# Fitting a helical minibinder to a bacterial UPF0102 protein

The site on the bacterial UPF0102 protein A3G21_09875 posed a mixed chemical problem. Nonpolar side chains from its helices and strands lay beside a surface rich in arginine, so a binder had to cover greasy patches without burying charges that lacked a partner. Everything said here about structures and binding outcomes came from computational prediction, with nothing measured.

Target sequence: MARQAFGKCGEDLAVEELERRGYAILERRYRTRRGEIDIVARDGDVLVFVEVKARATTDFGTAAEAVTARKQRRLVWMATDYLARHCPVYPQCRFDVVAIDGVGESQQLTVYTNAFDAY

Starting minibinder, 91 residues: MSAFEQYLERHKRIYQAYREEPGNLFARAIAKNLRVRIKGLVEYFGLDDPIIAELLALIEPDLAEDGDDDEEINAEIAEDTVEYARELERQ

A model of the two together, with the target as the first chain:
């Protein structure tokens, strides 16, 4: 139940919300042998790399801390891998976080655009 | 070897495209990751190419303010880079 709510259902919910906001989904679970980005999308002309974070608690402050320097290094590593392999030109890029807090019917979904810097 | 030069040249272009935002975490993270990629290639393949010195000099300003490094993610990036480079050699 908890795994289903945060793993598979969480990503599906994130995709639905991003599409509702007008994003075009380009990839889900973009992988190399060692790394993964949850969602690659386009918001107009901006290439967006999205991390989905799921928490069982209501403390969102901890979800914001989950986008750490290590996580940022990993996101950039995967984004540059994507750019190097799939983009002939380098568009504006952005990192968004979709935070899913709570479980079951109390789940709350928040999209933090441009979440890489001190927002 | 030429595959390695193309690989490094492409990552140089990526860094240059996004460094207009100096001091942000994106440009700094690209630079840190690129340093680790270069180190992995040099150590594993014995690569000795002028582009290496050029790249290290280029990214140095984004590295100067960072005292701590995450050894675990550095190892992952280096290993991924070496595996990718081995795939390029097989093609």

At the start, binder helices 1 and 2 covered target residues including Val76, Leu83, Ala84 and Phe116. The acidic binder helix 4 faced target Trp77 and the surrounding arginines. A script chose the mutations, all in the binder, and each step was built on and compared with the best design so far.

## Step 1: phenylalanine 26 to tyrosine, isoleucine 77 to phenylalanine

This pair left predicted affinity about the same and was not kept. Binder Phe26 had rested against target Val76, Phe95 and Phe116, whereas Tyr26 found no stable contact. Binder Phe77 kept target Trp77 and also reached Arg73 and Arg74, so opposing effects may have cancelled.

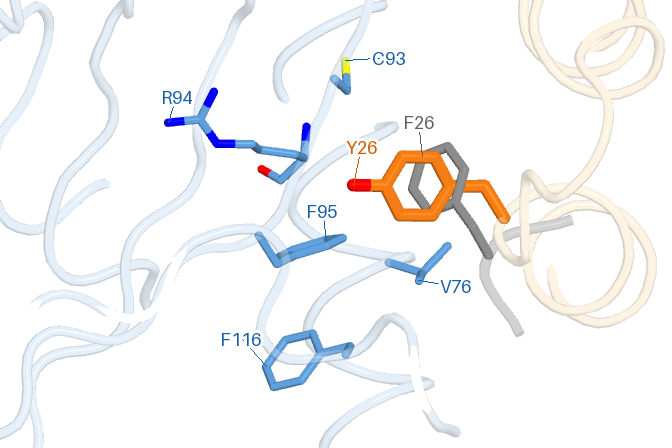
Phenylalanine 26 to tyrosine near target Val76, Phe95 and Phe116, with the old side chain gray, the new one orange and target residues blue. In every panel, a dashed line is a polar contact in that particular model; the text counts only contacts that most of the models share.

## Step 2: histidine 11 to phenylalanine

Predicted affinity decreased with this mutation, and the starting design stood. In binder helix 1, His11 had grazed target Thr80 and Ala84. Phe11 settled against Thr80, and binder Ile73 picked up target Trp77. These contacts did not explain the loss.

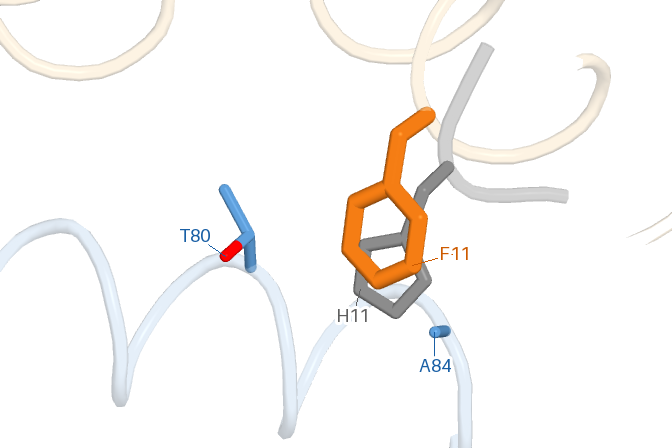
Histidine 11 to phenylalanine beside target Thr80 and Ala84.

## Step 3: alanine 31 to arginine

Arginine at this helix 2 position gave a predicted gain and was carried forward. Neither side chain held a contact with the target, which suggested an indirect effect. Binder Leu25 gained target Asp117, and binder Phe26 gained target Phe49 and Arg94, while binder Lys32 lost its packing and Asn33 its hydrogen bonds with target Arg73. The helix may have settled closer to the target's strands.

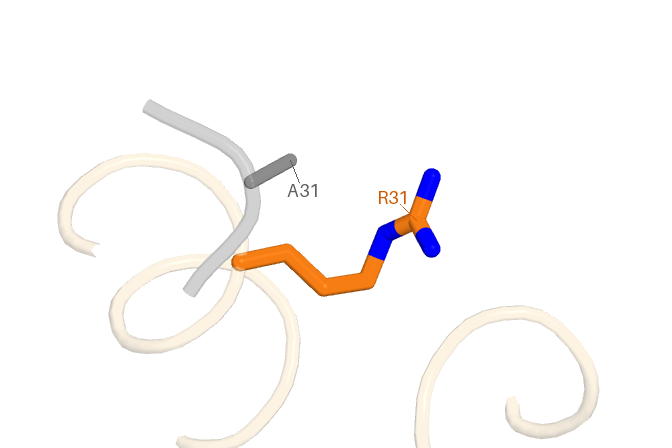
Alanine 31 to arginine, with the old binder laid onto the new pose and no target residue near enough to draw.

## Step 4: glutamate 76 to lysine

Reversing this helix 4 charge made little difference to predicted affinity, and glutamate stayed. Binder Lys76 gave up the salt bridge to target Arg74 but still lay against target Trp77. Exposed salt bridges compete with water, which may be why this one seemed dispensable.

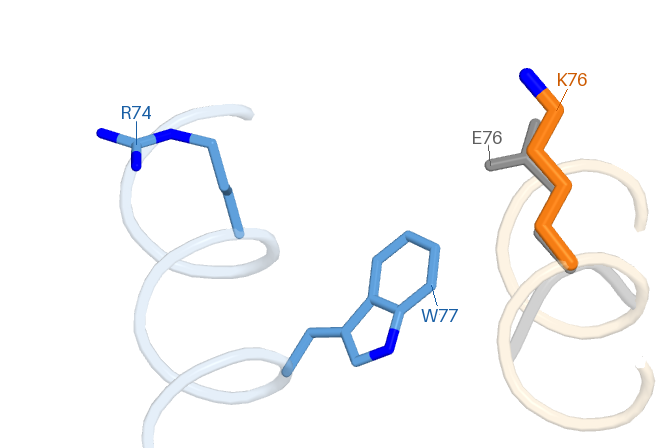
Glutamate 76 to lysine beside target Arg74 and Trp77.

## Step 5: leucine 25 to arginine

The arginine variant was about level by the score and was set aside. In binder helix 2, Leu25 had leaned on target Phe116 and Asp117. Arg25 kept the Phe116 contact and hydrogen-bonded to target Gln72 and, through its own backbone, to Asp117. The new bonds may only have repaid the cost of removing water from polar groups.

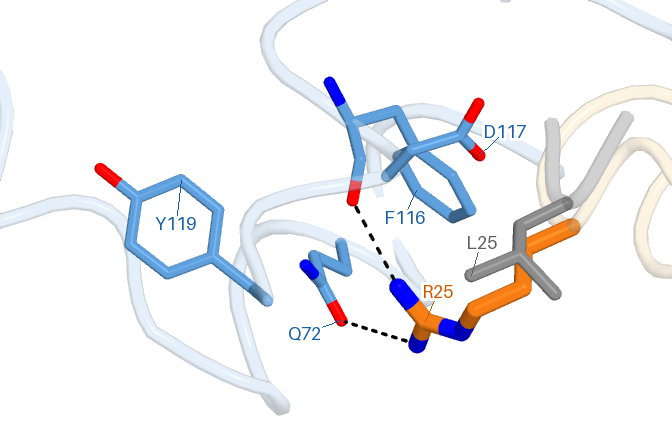
Leucine 25 to arginine among target Gln72, Phe116, Asp117 and Tyr119.

## Step 6: arginine 13 to tryptophan, aspartate 80 to glutamate

Together these caused a large predicted loss and were dropped. In binder helix 1, Trp13 only skimmed the target loop at Cys87, Pro88 and Tyr90, where Arg13 had made no lasting contact. In helix 4, Glu80 stayed on target Trp77 but lost the salt bridges of Asp80 to target Arg33 and Arg34. The longer side chain may have misplaced the carboxylate, though the tryptophan could also have been responsible.

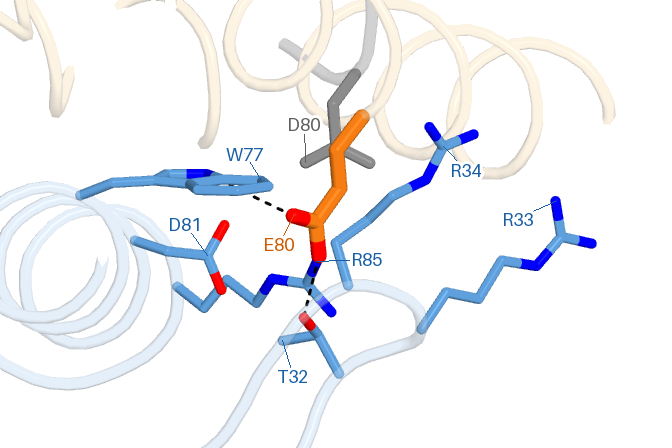
Aspartate 80 to glutamate near target Arg33, Arg34, Trp77, Asp81 and Arg85.

## Step 7: phenylalanine 4 to arginine, histidine 11 to phenylalanine

Predicted affinity increased with these helix 1 mutations, and both joined Arg31 in the best design so far. Binder position 4 had no stable target contact before or after, while Phe11 pressed against target Ala84, which His11 had only brushed. Binder Tyr18 and Asn24 gained hydrogen bonds to the backbone of target Tyr90 and Cys93, respectively, although binder Glu83 lost its salt bridge to target Arg33.

Phe11 alone had been unfavorable in step 2. The difference could have come from Arg4, from the Arg31 background or from the combination, so neither new mutation earned sole credit.

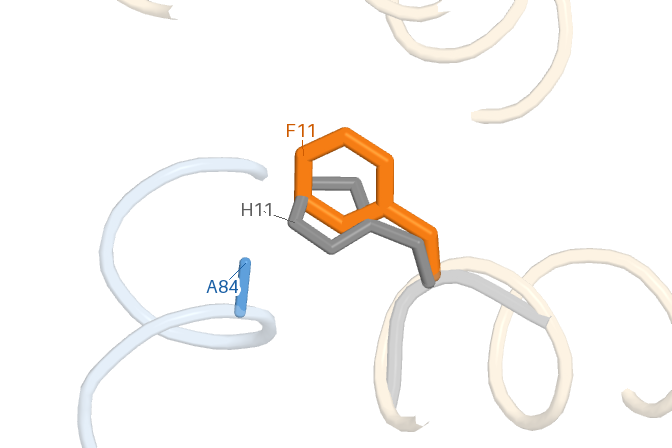
Histidine 11 to phenylalanine beside target Ala84.

## Step 8: phenylalanine 26 to tyrosine

Made alone, this mutation was inferior by the score and was discarded. Binder Phe26 had occupied a largely nonpolar pocket that included target Phe49, Leu75, Val76 and Ala79. Tyr26 lost those contacts, kept target Cys93, Arg94, Phe95 and Phe116, and hydrogen-bonded to target Asn114 and the backbone of Phe116. The hydroxyl probably drew the ring toward polar partners at the expense of packing, which tyrosine had also lost in step 1.

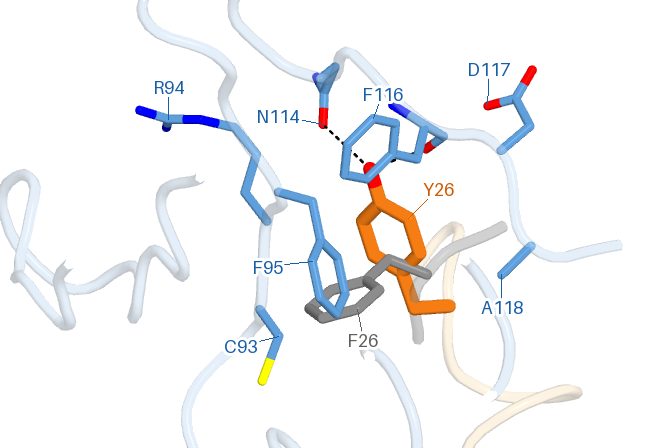
Phenylalanine 26 to tyrosine near target Cys93, Phe95, Asn114 and Phe116.

## Step 9: glutamate 76 to aspartate, aspartate 80 to leucine

Predicted affinity was far lower for this helix 4 pair, which was rejected. Both original binder residues had contacted target Trp77, and Asp80, though near the like charge of target Asp81, had formed a salt bridge with target Arg85. The variant could not be placed reliably on the target, leaving its contacts unknown. Removal of the Asp80 charge was a plausible but unisolated cause.

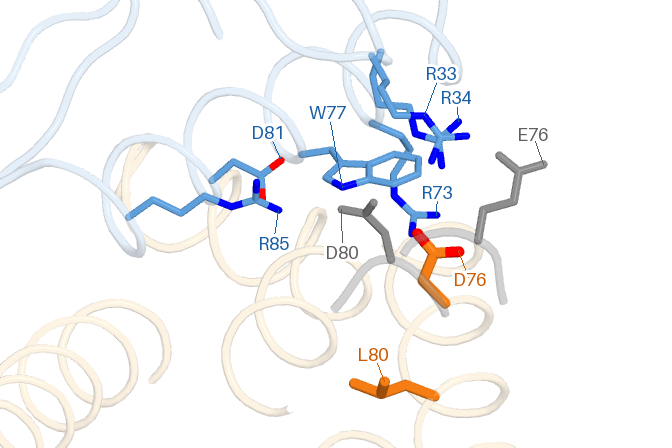
Glutamate 76 to aspartate and aspartate 80 to leucine, laid onto the earlier design's pose near target Trp77, Asp81 and Arg85.

## Step 10: tyrosine 7 to tryptophan, asparagine 24 to valine

A predicted loss followed, and neither mutation was retained. In binder helix 1, Tyr7 had spanned target Ala84 and Arg85, but Trp7 kept only Ala84. Val24, in the following binder loop, lacked the amide with which Asn24 could bond to the backbone of target Cys93, and that contact vanished. Binder Arg37 also lost its salt bridge to target Asp81. Any of these changes could have contributed.

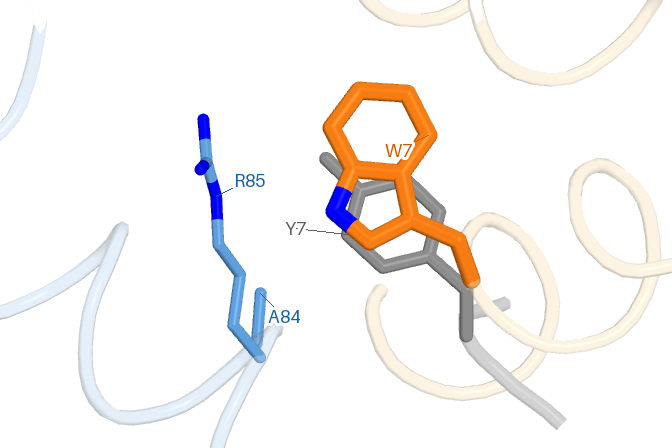
Tyrosine 7 to tryptophan beside target Ala84 and Arg85.

## Step 11: arginine 37 to threonine

Predicted affinity decreased sharply with threonine, so arginine stayed. From binder helix 2, Arg37 had hydrogen-bonded to the backbone of target Trp77, lain across Thr80 and paired with Asp81. The short, neutral Thr37 scarcely reached Trp77. The binder shifted, with helix 1 gaining packing on target Tyr90 while Phe11 left target Ala84. Arginine's reach and charge appeared to help hold the pose.

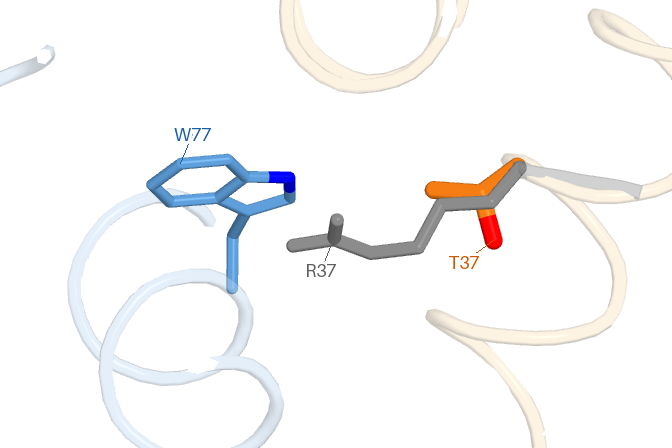
Arginine 37 to threonine near target Trp77, with the old binder laid onto the new pose.

## Step 12: phenylalanine 11 to methionine, leucine 25 to glutamine

With these mutations predicted affinity was essentially unchanged, and neither was adopted. Binder Met11 touched target Ala84 more lightly than Phe11 had, while binder Gln25 preserved leucine's contacts with target Phe116 and Asp117. As in step 5, position 25 seemed to accept a polar side chain.

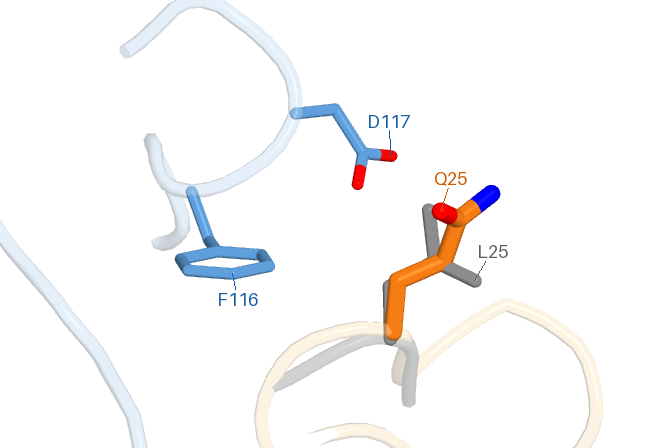
Leucine 25 to glutamine beside target Phe116 and Asp117.

## Step 13: isoleucine 73 to glutamine

This helix 4 mutation brought no clear predicted gain or loss and was left behind. Binder Gln73 lay against target Arg73 as isoleucine had, although binder Asn74 lost its hydrogen bond to that arginine. Packing here apparently did not require a fully nonpolar side chain.

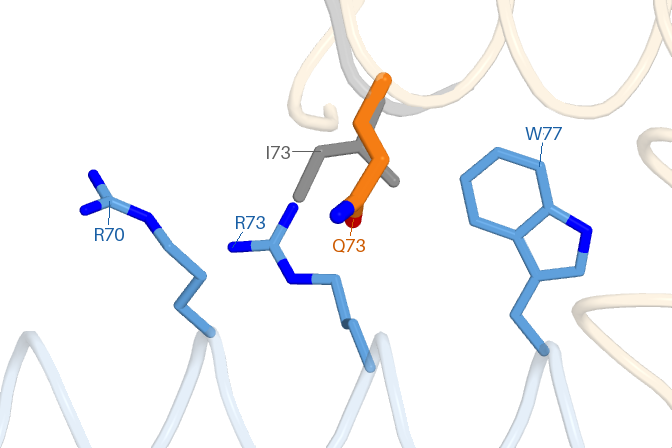
Isoleucine 73 to glutamine near target Arg70, Arg73 and Trp77.

## Step 14: alanine 27 to isoleucine, aspartate 69 to glutamine

The double mutant was roughly equal by the score, so the best design so far stood. In binder helix 2, Ile27 only grazed target Cys93, as alanine had. Binder Gln69, in a loop, lost the salt bridge from Asp69 to target Arg73, and binder Asn24 lost its bond to the target backbone. Neither interaction appeared essential.

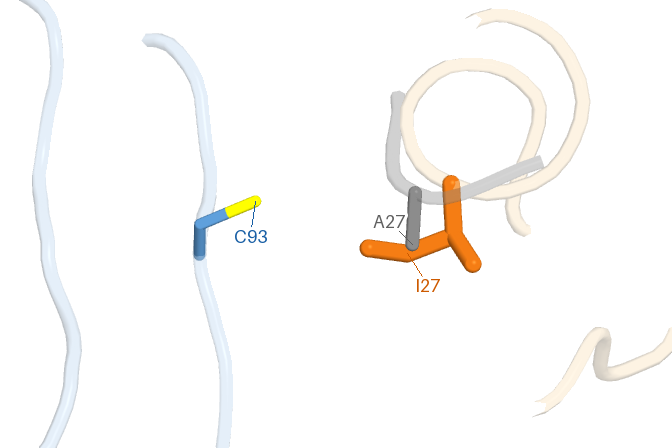
Alanine 27 to isoleucine beside target Cys93.

## Step 15: leucine 34 to isoleucine, arginine 37 to methionine

This helix 2 pair was far inferior by the score and was not kept. Binder Ile34 lost leucine's contact with target Thr80, and Met37 retained none of arginine's interactions with target Trp77, Thr80 and Asp81. Read alongside step 11, this suggested that length could not replace charge and hydrogen bonding at position 37, although Ile34 may have added to the loss.

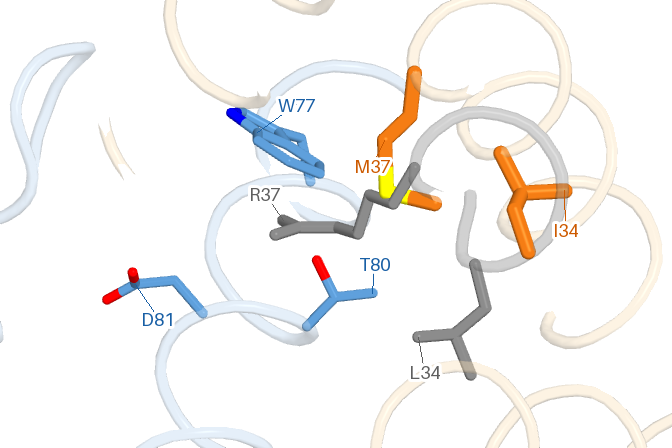
Leucine 34 to isoleucine and arginine 37 to methionine near target Trp77, Thr80 and Asp81.

## Step 16: phenylalanine 26 to leucine, glutamate 79 to arginine

Predicted affinity held about steady, and the pair was not carried forward. Binder Leu26 kept target Cys93, Arg94, Phe95 and Phe116 but no longer reached Phe49, Leu75, Val76 or Ala79. Binder position 79, in helix 4, made no stable contact in either form, while binder Asp70 and Glu83 gained salt bridges to target Arg73 and Arg33, respectively.

Leucine gave up the same pocket contacts as tyrosine in step 8, without the predicted loss. Its nonpolar character may have suited the pocket better, or the new salt bridges may have compensated.

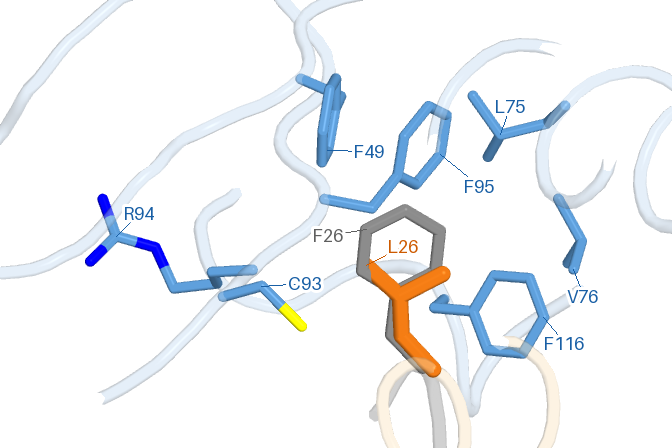
Phenylalanine 26 to leucine among target Phe49, Leu75, Val76, Phe95 and Phe116.

## The resulting design

The best design overall came from step 7 and carried phenylalanine 4 to arginine, histidine 11 to phenylalanine and alanine 31 to arginine. Its predicted affinity was far higher than that of the start, and its interface was modelled with confidence.

Final sequence: MSAREQYLERFKRIYQAYREEPGNLFARAIRKNLRVRIKGLVEYFGLDDPIIAELLALIEPDLAEDGDDDEEINAEIAEDTVEYARELERQ

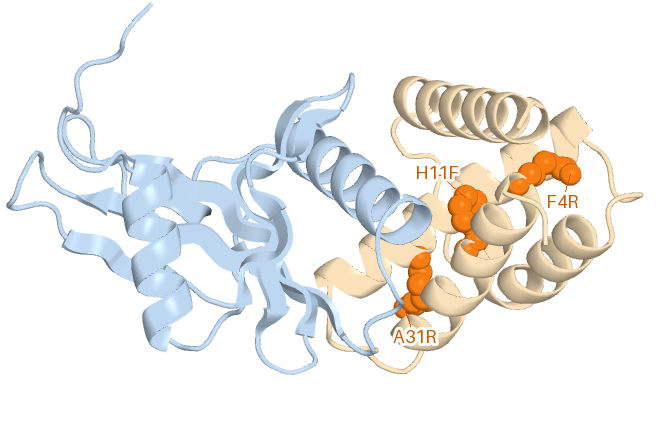
The whole final complex, with the target pale blue, the binder pale orange and side chains that differ from the start as orange spheres.

## What the predictions favored

The predictions most clearly favored two features of binder helix 2: a nonpolar side chain at position 26, in the pocket around target Phe95 and Phe116, and arginine at position 37, reaching target Asp81 and the Trp77 backbone. Tyrosine at 26 and the neutral replacements tried at 37 were choices to avoid.

On weaker evidence from paired mutations, they favored keeping the short, acidic binder Asp80 beside target Trp77 and its neighboring arginines, avoiding glutamate or leucine there. Binder Tyr7, Phe11 and Ile14 supplied aromatic and aliphatic cover around target Ala84, while binder Tyr18 bonded to the target's loop backbone.

Binder positions 25 and 73 tolerated polar side chains, and the salt bridges from positions 69 and 76 seemed expendable. Extra hydrogen bonds did not guarantee a predicted gain. The favored design also carried Arg31 and Arg4, neither in stable contact with the target, so positions outside the interface deserved attention too, each judged in the sequence that surrounded it.